# Designing a minibinder against ParE

The target is the plasmid stabilization protein ParE from Sphingomonadales. Its binding site spans a strand edge and an adjoining helical surface, where hydrophobic side chains lie between an arginine-rich patch and an acidic one.

Target sequence: MPEGYASELQRRCVIHLVLRPRARRDLANIWLYTADRWGTDHADAYVASINAEMDRILAFPQSGSRVVGLPDDYRKIRSGSHRAIYRWTDAELIVVRVVHAREDVAEDWATE

Starting binder, 72 residues: EPEDVVADSDFWRIFRRFMREVYEVKKRGGGSSKSGEDEVKAIYEKVKKESDEPDDNLAFLFEIALEVFNQS

A model of the two together, with the target as the first chain:
Amino acid sequence: MPEGYASELQRRCVIHLVLRPRARRDLANIWLYTADRWGTDHADAYVASINAEMDRILAFPQSGSRVVGLPDDYRKIRSGSHRAIYRWTDAELIVVRVVHAREDVAEDWATE
Amino acid sequence: EPEDVVADSDFWRIFRRFMREVYEVKKRGGGSSKSGEDEVKAIYEKVKKESDEPDDNLAFLFEIALEVFNQS
Repeated sequence: MPEGYASELQRRCVIHLVLRPRARRDLANIWLYTADRWGTDHADAYVASINAEMDRILAFPQSGSRVVGLPDDYRKIRSGSHRAIYRWTDAELIVVRVVHAREDVAEDWATE
Repeated sequence: EPEDVVADSDFWRIFRRFMREVYEVKKRGGGSSKSGEDEVKAIYEKVKKESDEPDDNLAFLFEIALEVFNQS
């Protein structure tokens, strides 16, 4: 194995999923809404599916779609009826919001 | 605003526990009440004592729980 290959693998193991305060509030509200409609087991499963999609993106952050009106380092991924809006660094995938798929995106998120 | 939080398996376990316990208080109380708020505070204190989760994240979840519990 080339030494450069091993070093690259080690560096990629440090990317962490990070949630901004608004994203945590979004997820709590999604959980509650889902629980009211379909019960707590469904709410757990639904939020777990959002988490799984965010975890999958850790290995390939650029795979999300660009967000109209935000800088190019902001992307979106869809999970169910929601979209996670995120950006990333060499060390972190930073989830800024989790919004309903039909919600308009405002530029004020970029200045937070 | 609370700090950013690493969402590892411990975070998601605490999140689910907190949301479920608070939701059950809301359903039992049929809405906002003083005894319900006391139960939510008890859940917060129990989770805080049993958890390594950052204080800011736990305080944030408690604020959300009170908002939800007090909604009409």

All structures and binding outcomes here are computed predictions, not assay results.

The binder's N-terminal loop pairs with the backbone of target L17 and L19. Its helix 1 presents F11, W12, F15 and M19 to the hydrophobic surface, and R20 and Y23 to the acidic patch. Helix 3 runs from target P21 to L32. Mutations always refer to the binder, and each candidate is made from, and compared with, the best design so far, called the template.

## 1. D4→Y/V5→W/V68→W

D4→Y/V5→W/V68→W: essentially no change in predicted binding. In the loop, Y4 still touches target V18 but gives up the salt bridge to target R20. Both tryptophans merely reproduce the contacts of the valines, so their bulk appears to add little. The starting design remains the template.

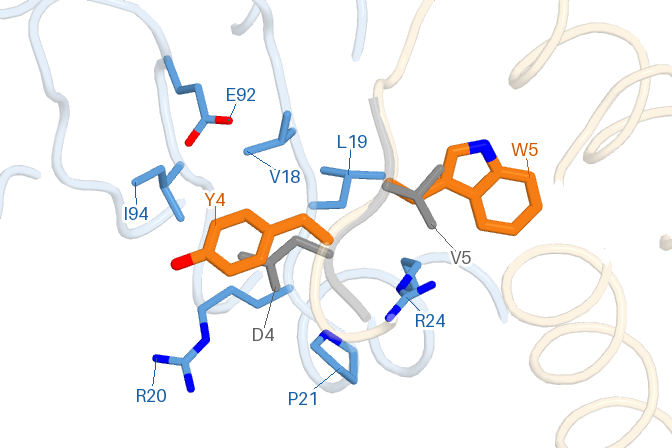
D4→Y and V5→W, with old side chains in gray, new ones in orange and target residues, including V18, L19, R20 and R24, in blue. Dashes in these pictures mark polar contacts in a single prediction; the text counts only contacts that most of the models share.

## 2. D4→E/A7→G

D4→E/A7→G leaves the binder's predicted hold on ParE looser. E4 keeps the salt bridge to target R20, but G7 lets go of target L17 and L19, and binder E3 and V5 lose their backbone hydrogen bonds. Glycine may make the loop too flexible to pair well with the strand, although its effect is not isolated.

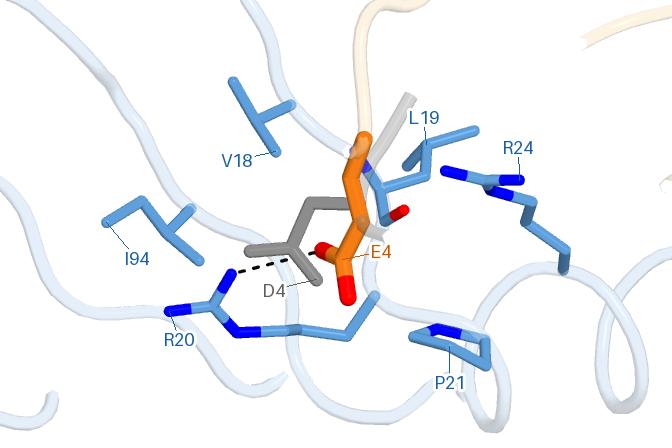
D4→E near target V18, R20 and P21.

## 3. F62→D/F69→L

The F62→D/F69→L variant is expected to bind more strongly than the template. Neither helix 3 position has a steady contact with ParE before or after, and some contacts elsewhere disappear, so the interface does not explain the gain. Both mutations are carried forward.

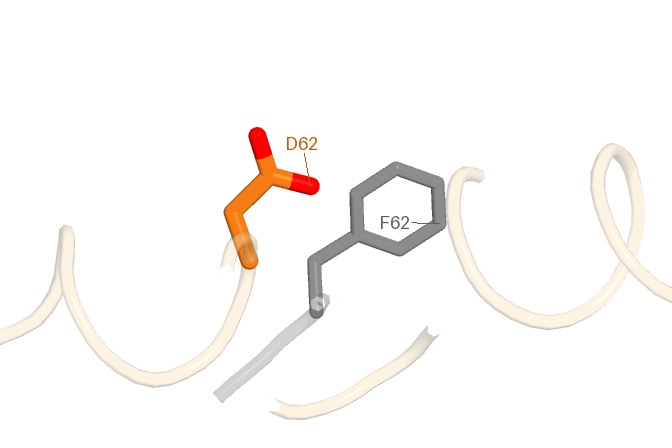
F62→D, with no target residue close enough to draw.

## 4. R16→K/Y23→E/E63→R

The computed affinity of R16→K/Y23→E/E63→R comes out behind the template's. On helix 1, Y23 lies against target W31, A35 and T40 and hydrogen-bonds to target D36; glutamate instead brings a like charge close to that aspartate. On helix 3, R63 forfeits the salt bridge to target R25, while K16 on helix 1 stays against target D44. Poorer charge matching is a likely cause.

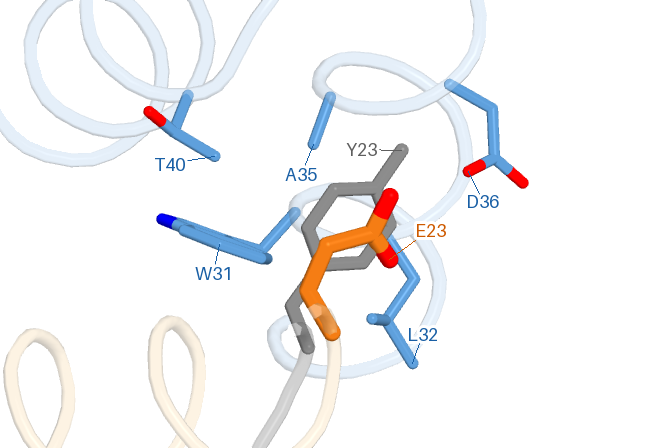
Y23→E among target W31, L32, A35, D36 and T40.

## 5. D4→Y/F15→L/E63→Q

If you make D4→Y/F15→L/E63→Q, predicted binding goes up. Y4 surrenders a salt bridge to target R20 but removes a negative charge near target E92, rests on target V18, R20 and I94, and hydrogen-bonds to target R87. The binder's N-terminal tip also settles in: E1 meets target P21 and forms a salt bridge with target R24, which hydrogen-bonds to the backbone of binder P2.

L15 only grazes target L27 and A28, and Q63 loses the salt bridge to target R25, so the loop is the more plausible source of the gain. Y4 made fewer contacts in candidate 1, however, so context seems to matter. All three mutations enter the template.

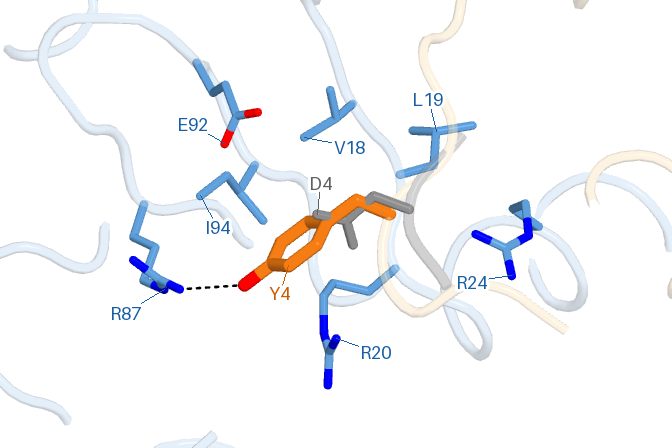
D4→Y with target V18, R20, R87, E92 and I94.

## 6. D8→A/Y44→F/S51→M

For D8→A/Y44→F/S51→M, the direction of predicted binding is sharply downward. None of these loop and helix 2 positions steadily touches ParE in the template. A8 gains a contact with target L17, but the binder's tip releases target P21 and R24. The local contacts do not reveal which mutation is responsible.

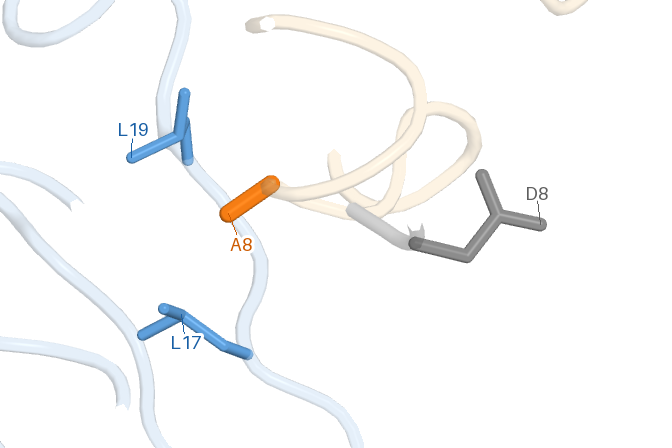
D8→A near target L17 and L19, with the old binder overlaid on the new pose.

## 7. F11→W/K41→E

F11→W/K41→E: a much worse binder in the prediction. W11 meets target L19 and R24 as phenylalanine does, but the pose shifts and the tip detaches. The larger ring may fit poorly here, though an indirect effect of the charge reversal on helix 2, which makes no steady target contact, is also possible.

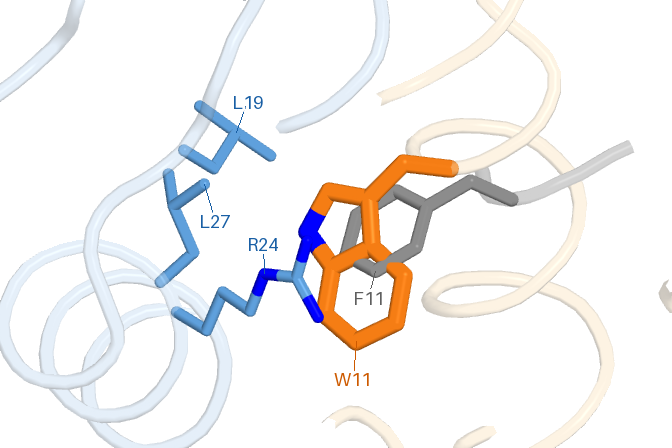
F11→W beside target L19, R24 and L27.

## 8. D8→A/V25→R/V68→I

D8→A/V25→R/V68→I leaves the modelled grip far looser. I68 preserves the contact with target L32, binder R25 finds no steady partner, and A8 just brushes target N51 and D55. The binder shifts and loses its tip contacts. D8→A is shared with candidate 6, which casts suspicion on it without proving the case.

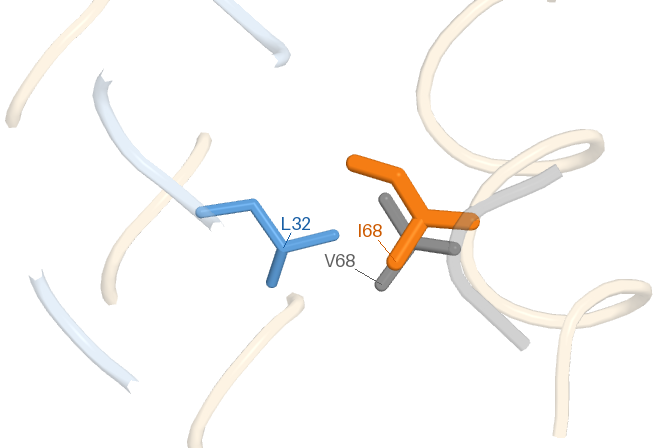
V68→I next to target L32.

## 9. V40→I/Q63→P/I64→E

The V40→I/Q63→P/I64→E variant is predicted to bind far more weakly. I64 rests against target R25 and A28, whereas neither E64 nor P63 holds any contact, and binder Y23 loses its hydrogen bond to target D36. Proline probably disturbs helix 3 just where glutamate removes a hydrophobic surface. Binder position 40 stays out of the interface.

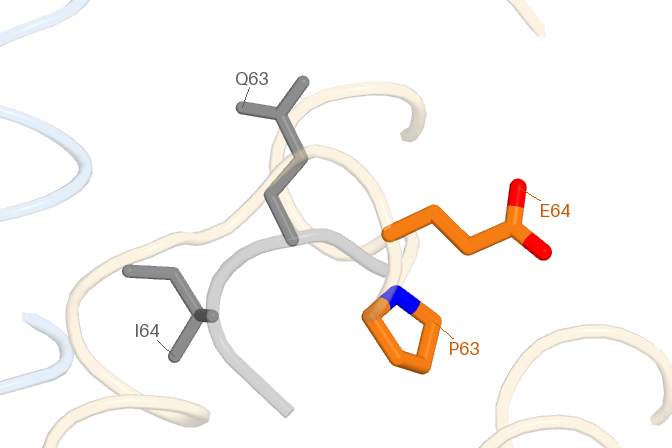
I64→E and Q63→P, with the old binder overlaid on the new pose and no target residue near enough to draw.

## 10. E3→F/R16→E/F60→L

In computed affinity, E3→F/R16→E/F60→L falls far behind the template. F3 loses both the salt bridge and the backbone hydrogen bond to target R20, E16 places an acid beside target D44, and L60 on helix 3 exchanges target R24 for P21. The pose shifts and the tip comes free. Both charge changes plausibly work against the local electrostatics.

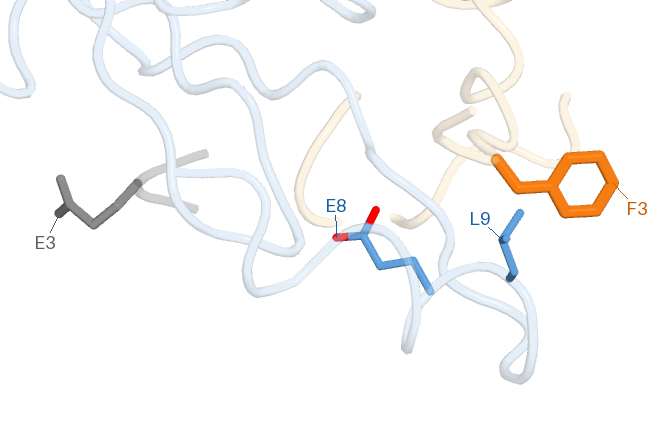
E3→F with target E8 and L9, the old binder superposed on the new pose.

## 11. F11→L/R20→W/F60→Y

Make F11→L/R20→W/F60→Y, and predicted binding drops steeply. Binder R20 forms salt bridges with target D41 and D44 and a hydrogen bond with target T40; tryptophan keeps only the packing against target W31 and T40. L11 scarcely reaches target L19, Y60 moves from target R24 to P21, and the tip lets go. A new salt bridge from binder R16 to target D44 apparently cannot compensate.

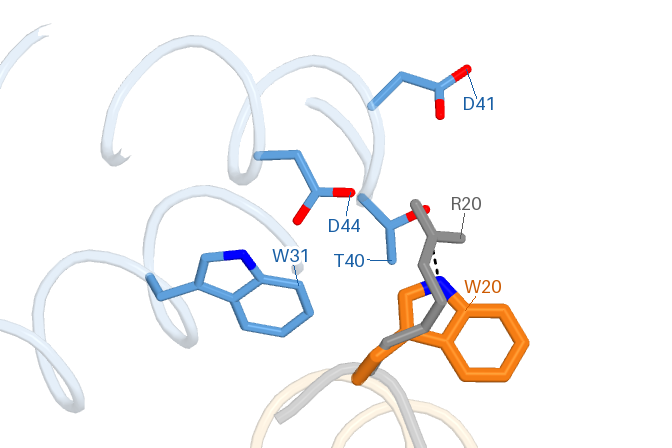
R20→W facing target W31, T40, D41 and D44.

## 12. R16→I/R20→K/F60→W

With R16→I/R20→K/F60→W, predicted binding heads downward. I16 still lies against target D44, and W60 against target R24. K20 keeps the salt bridge to target D44 but loses target D41 and T40, suggesting that lysine's amine cannot span the partners that a guanidinium group can.

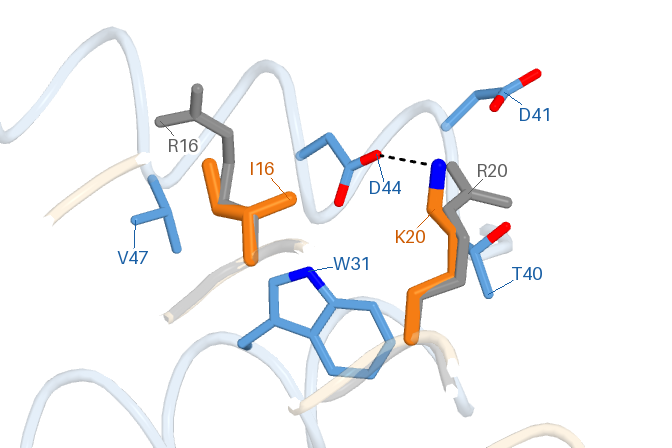
R20→K and R16→I near target W31, T40, D41 and D44.

## 13. E3→Y/V5→E/W12→L

E3→Y/V5→E/W12→L: a far poorer predicted binder. W12 nestles among target L27, V47, N51 and M54, hydrogen-bonding to the asparagine, while leucine touches only target L19 and N51. In the loop, Y3 abandons target R20 and E5 no longer pairs with target L19. The pose shifts and the tip detaches, probably because helix and loop lose anchors together.

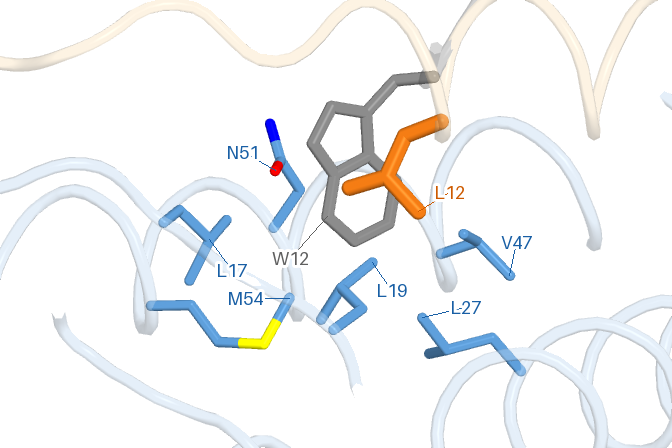
W12→L among target L19, L27, V47, N51 and M54.

## 14. W12→F/V68→I

W12→F/V68→I greatly loosens the predicted hold. F12 retains tryptophan's packing partners but has no ring NH to donate to target N51; the pose shifts and the tip is released. The missing hydrogen bond is an attractive explanation. Still, I68, despite keeping its contact with target L32, also appears in candidate 8 and may contribute.

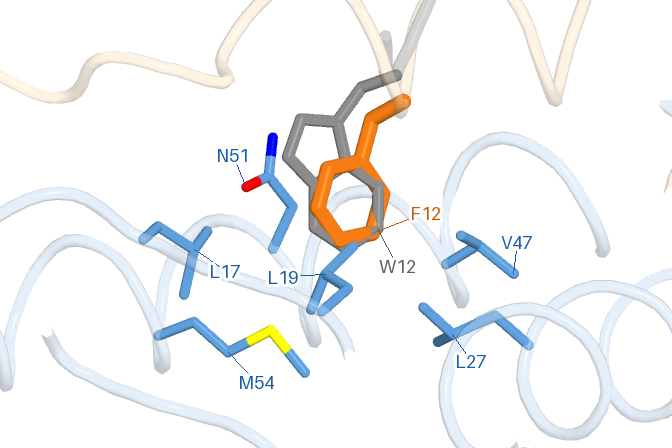
W12→F surrounded by target L19, L27, V47, N51 and M54.

## 15. F11→Y/L15→Q/R16→K

The F11→Y/L15→Q/R16→K variant is expected to bind much more weakly. Y11 and K16 keep the same partners, and Q15 only skims target A28. Further away, binder E1 leaves target P21, and binder P2 and Y4 lose their hydrogen bonds. Adding polar groups to the hydrophobic face of helix 1 may carry a desolvation cost.

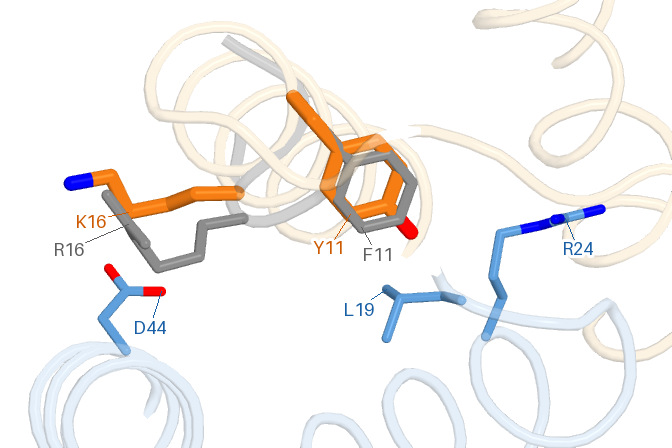
F11→Y and R16→K with target L19, R24 and D44.

## 16. F11→T/M19→F/Q63→N

The modelled affinity of F11→T/M19→F/Q63→N trails the template's by a wide margin. T11 loses target L19 and R24, and N63 loses a glancing contact with target R25. F19 keeps target A28 and W31 and adds L27, which seems too little to offset the missing ring at position 11.

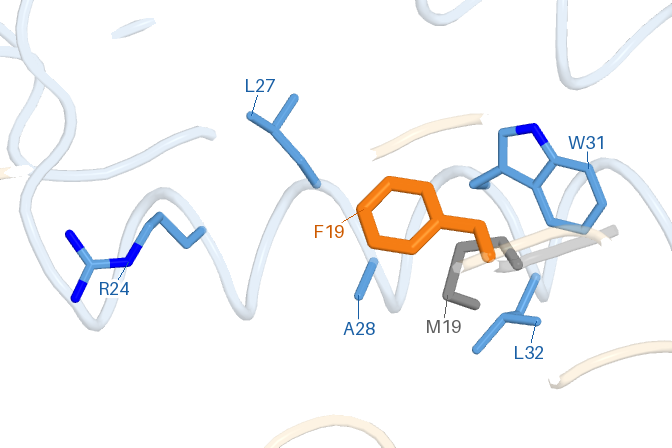
M19→F beside target L27, A28 and W31.

## 17. R20→A/F60→L/V68→A

If you introduce R20→A/F60→L/V68→A, computed binding falls a long way. A20 still touches target W31 but loses every polar link to the acidic patch. L60 trades target R24 for P21, A68 hardly reaches target L32, and the tip detaches. The smaller side chains presumably weaken the contributions of both helices.

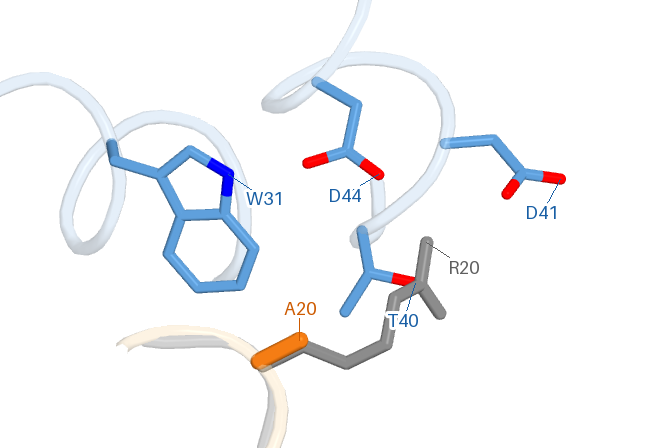
R20→A opposite target W31, T40, D41 and D44.

## 18. E1→M/P2→L/Q63→D

For E1→M/P2→L/Q63→D, predicted binding points steeply downward. The now hydrophobic tip loses target P21 and R24, and binder Y4 loses target R87 and I94, while D63 remains only marginally in touch with target R25. This suggests that the original tip helps seat the neighbouring loop.

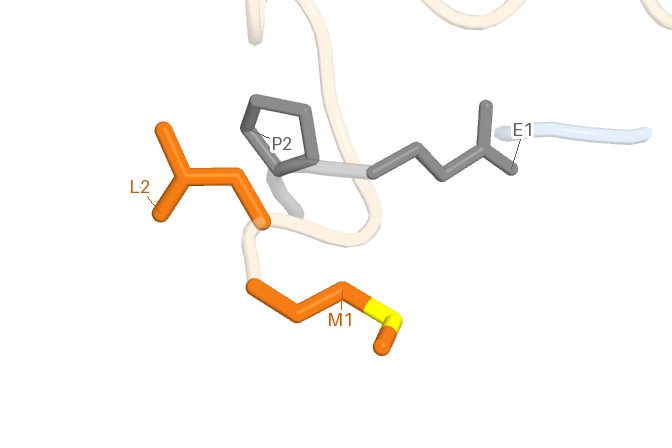
E1→M and P2→L, with the old binder superposed on the new pose and no target residue within drawing range.

## The best design and what ParE asks of a binder

Candidate 5 is the best overall. It carries D4→Y/F15→L/F62→D/E63→Q/F69→L, has a confidently modelled interface and is predicted to bind far better than the starting design.

Final sequence: EPEYVVADSDFWRILRRFMREVYEVKKRGGGSSKSGEDEVKAIYEKVKKESDEPDDNLAFLDQIALEVLNQS

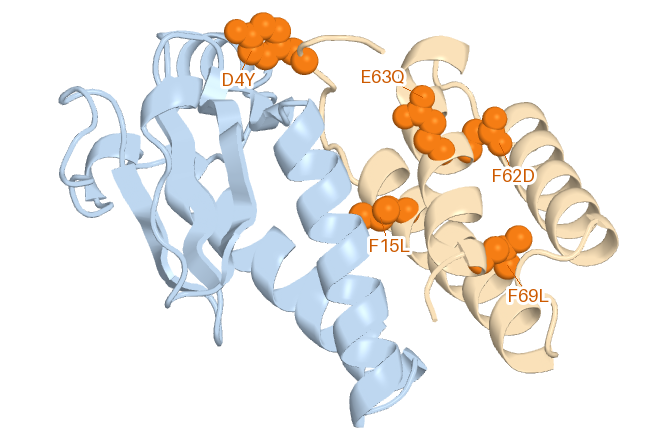
The final complex, with ParE in pale blue, the binder in pale orange and side chains that differ from the start as orange spheres.

Because the mutations come in groups, preferences at single positions are inferences. The predictions favor an N-terminal loop with acidic E1 and E3 facing target R24 and R20, proline between them, and Y4 reaching target V18, R87 and I94. Binder V5 and A7 supply backbone pairing with the target strand.

On helix 1, they favor phenylalanine at 11 against target L19 and R24, and tryptophan at 12 for both packing and the hydrogen bond to target N51. Arginine at 20 and tyrosine at 23 suit the acidic patch, and join M19 in covering target W31. On helix 3, the favored design keeps hydrophobic F60, I64 and V68 against ParE, along with D62 and L69, whose joint benefit the contacts leave unexplained.

The predictions disfavor acids beside target D36 or D44, glycine in the paired loop, proline within helix 3, and even conservative replacements of binder F11, W12 or R20. Many of the largest predicted losses coincide with release of the tip from target P21 and R24, so the favored binder keeps its loop and helices seated at the same time.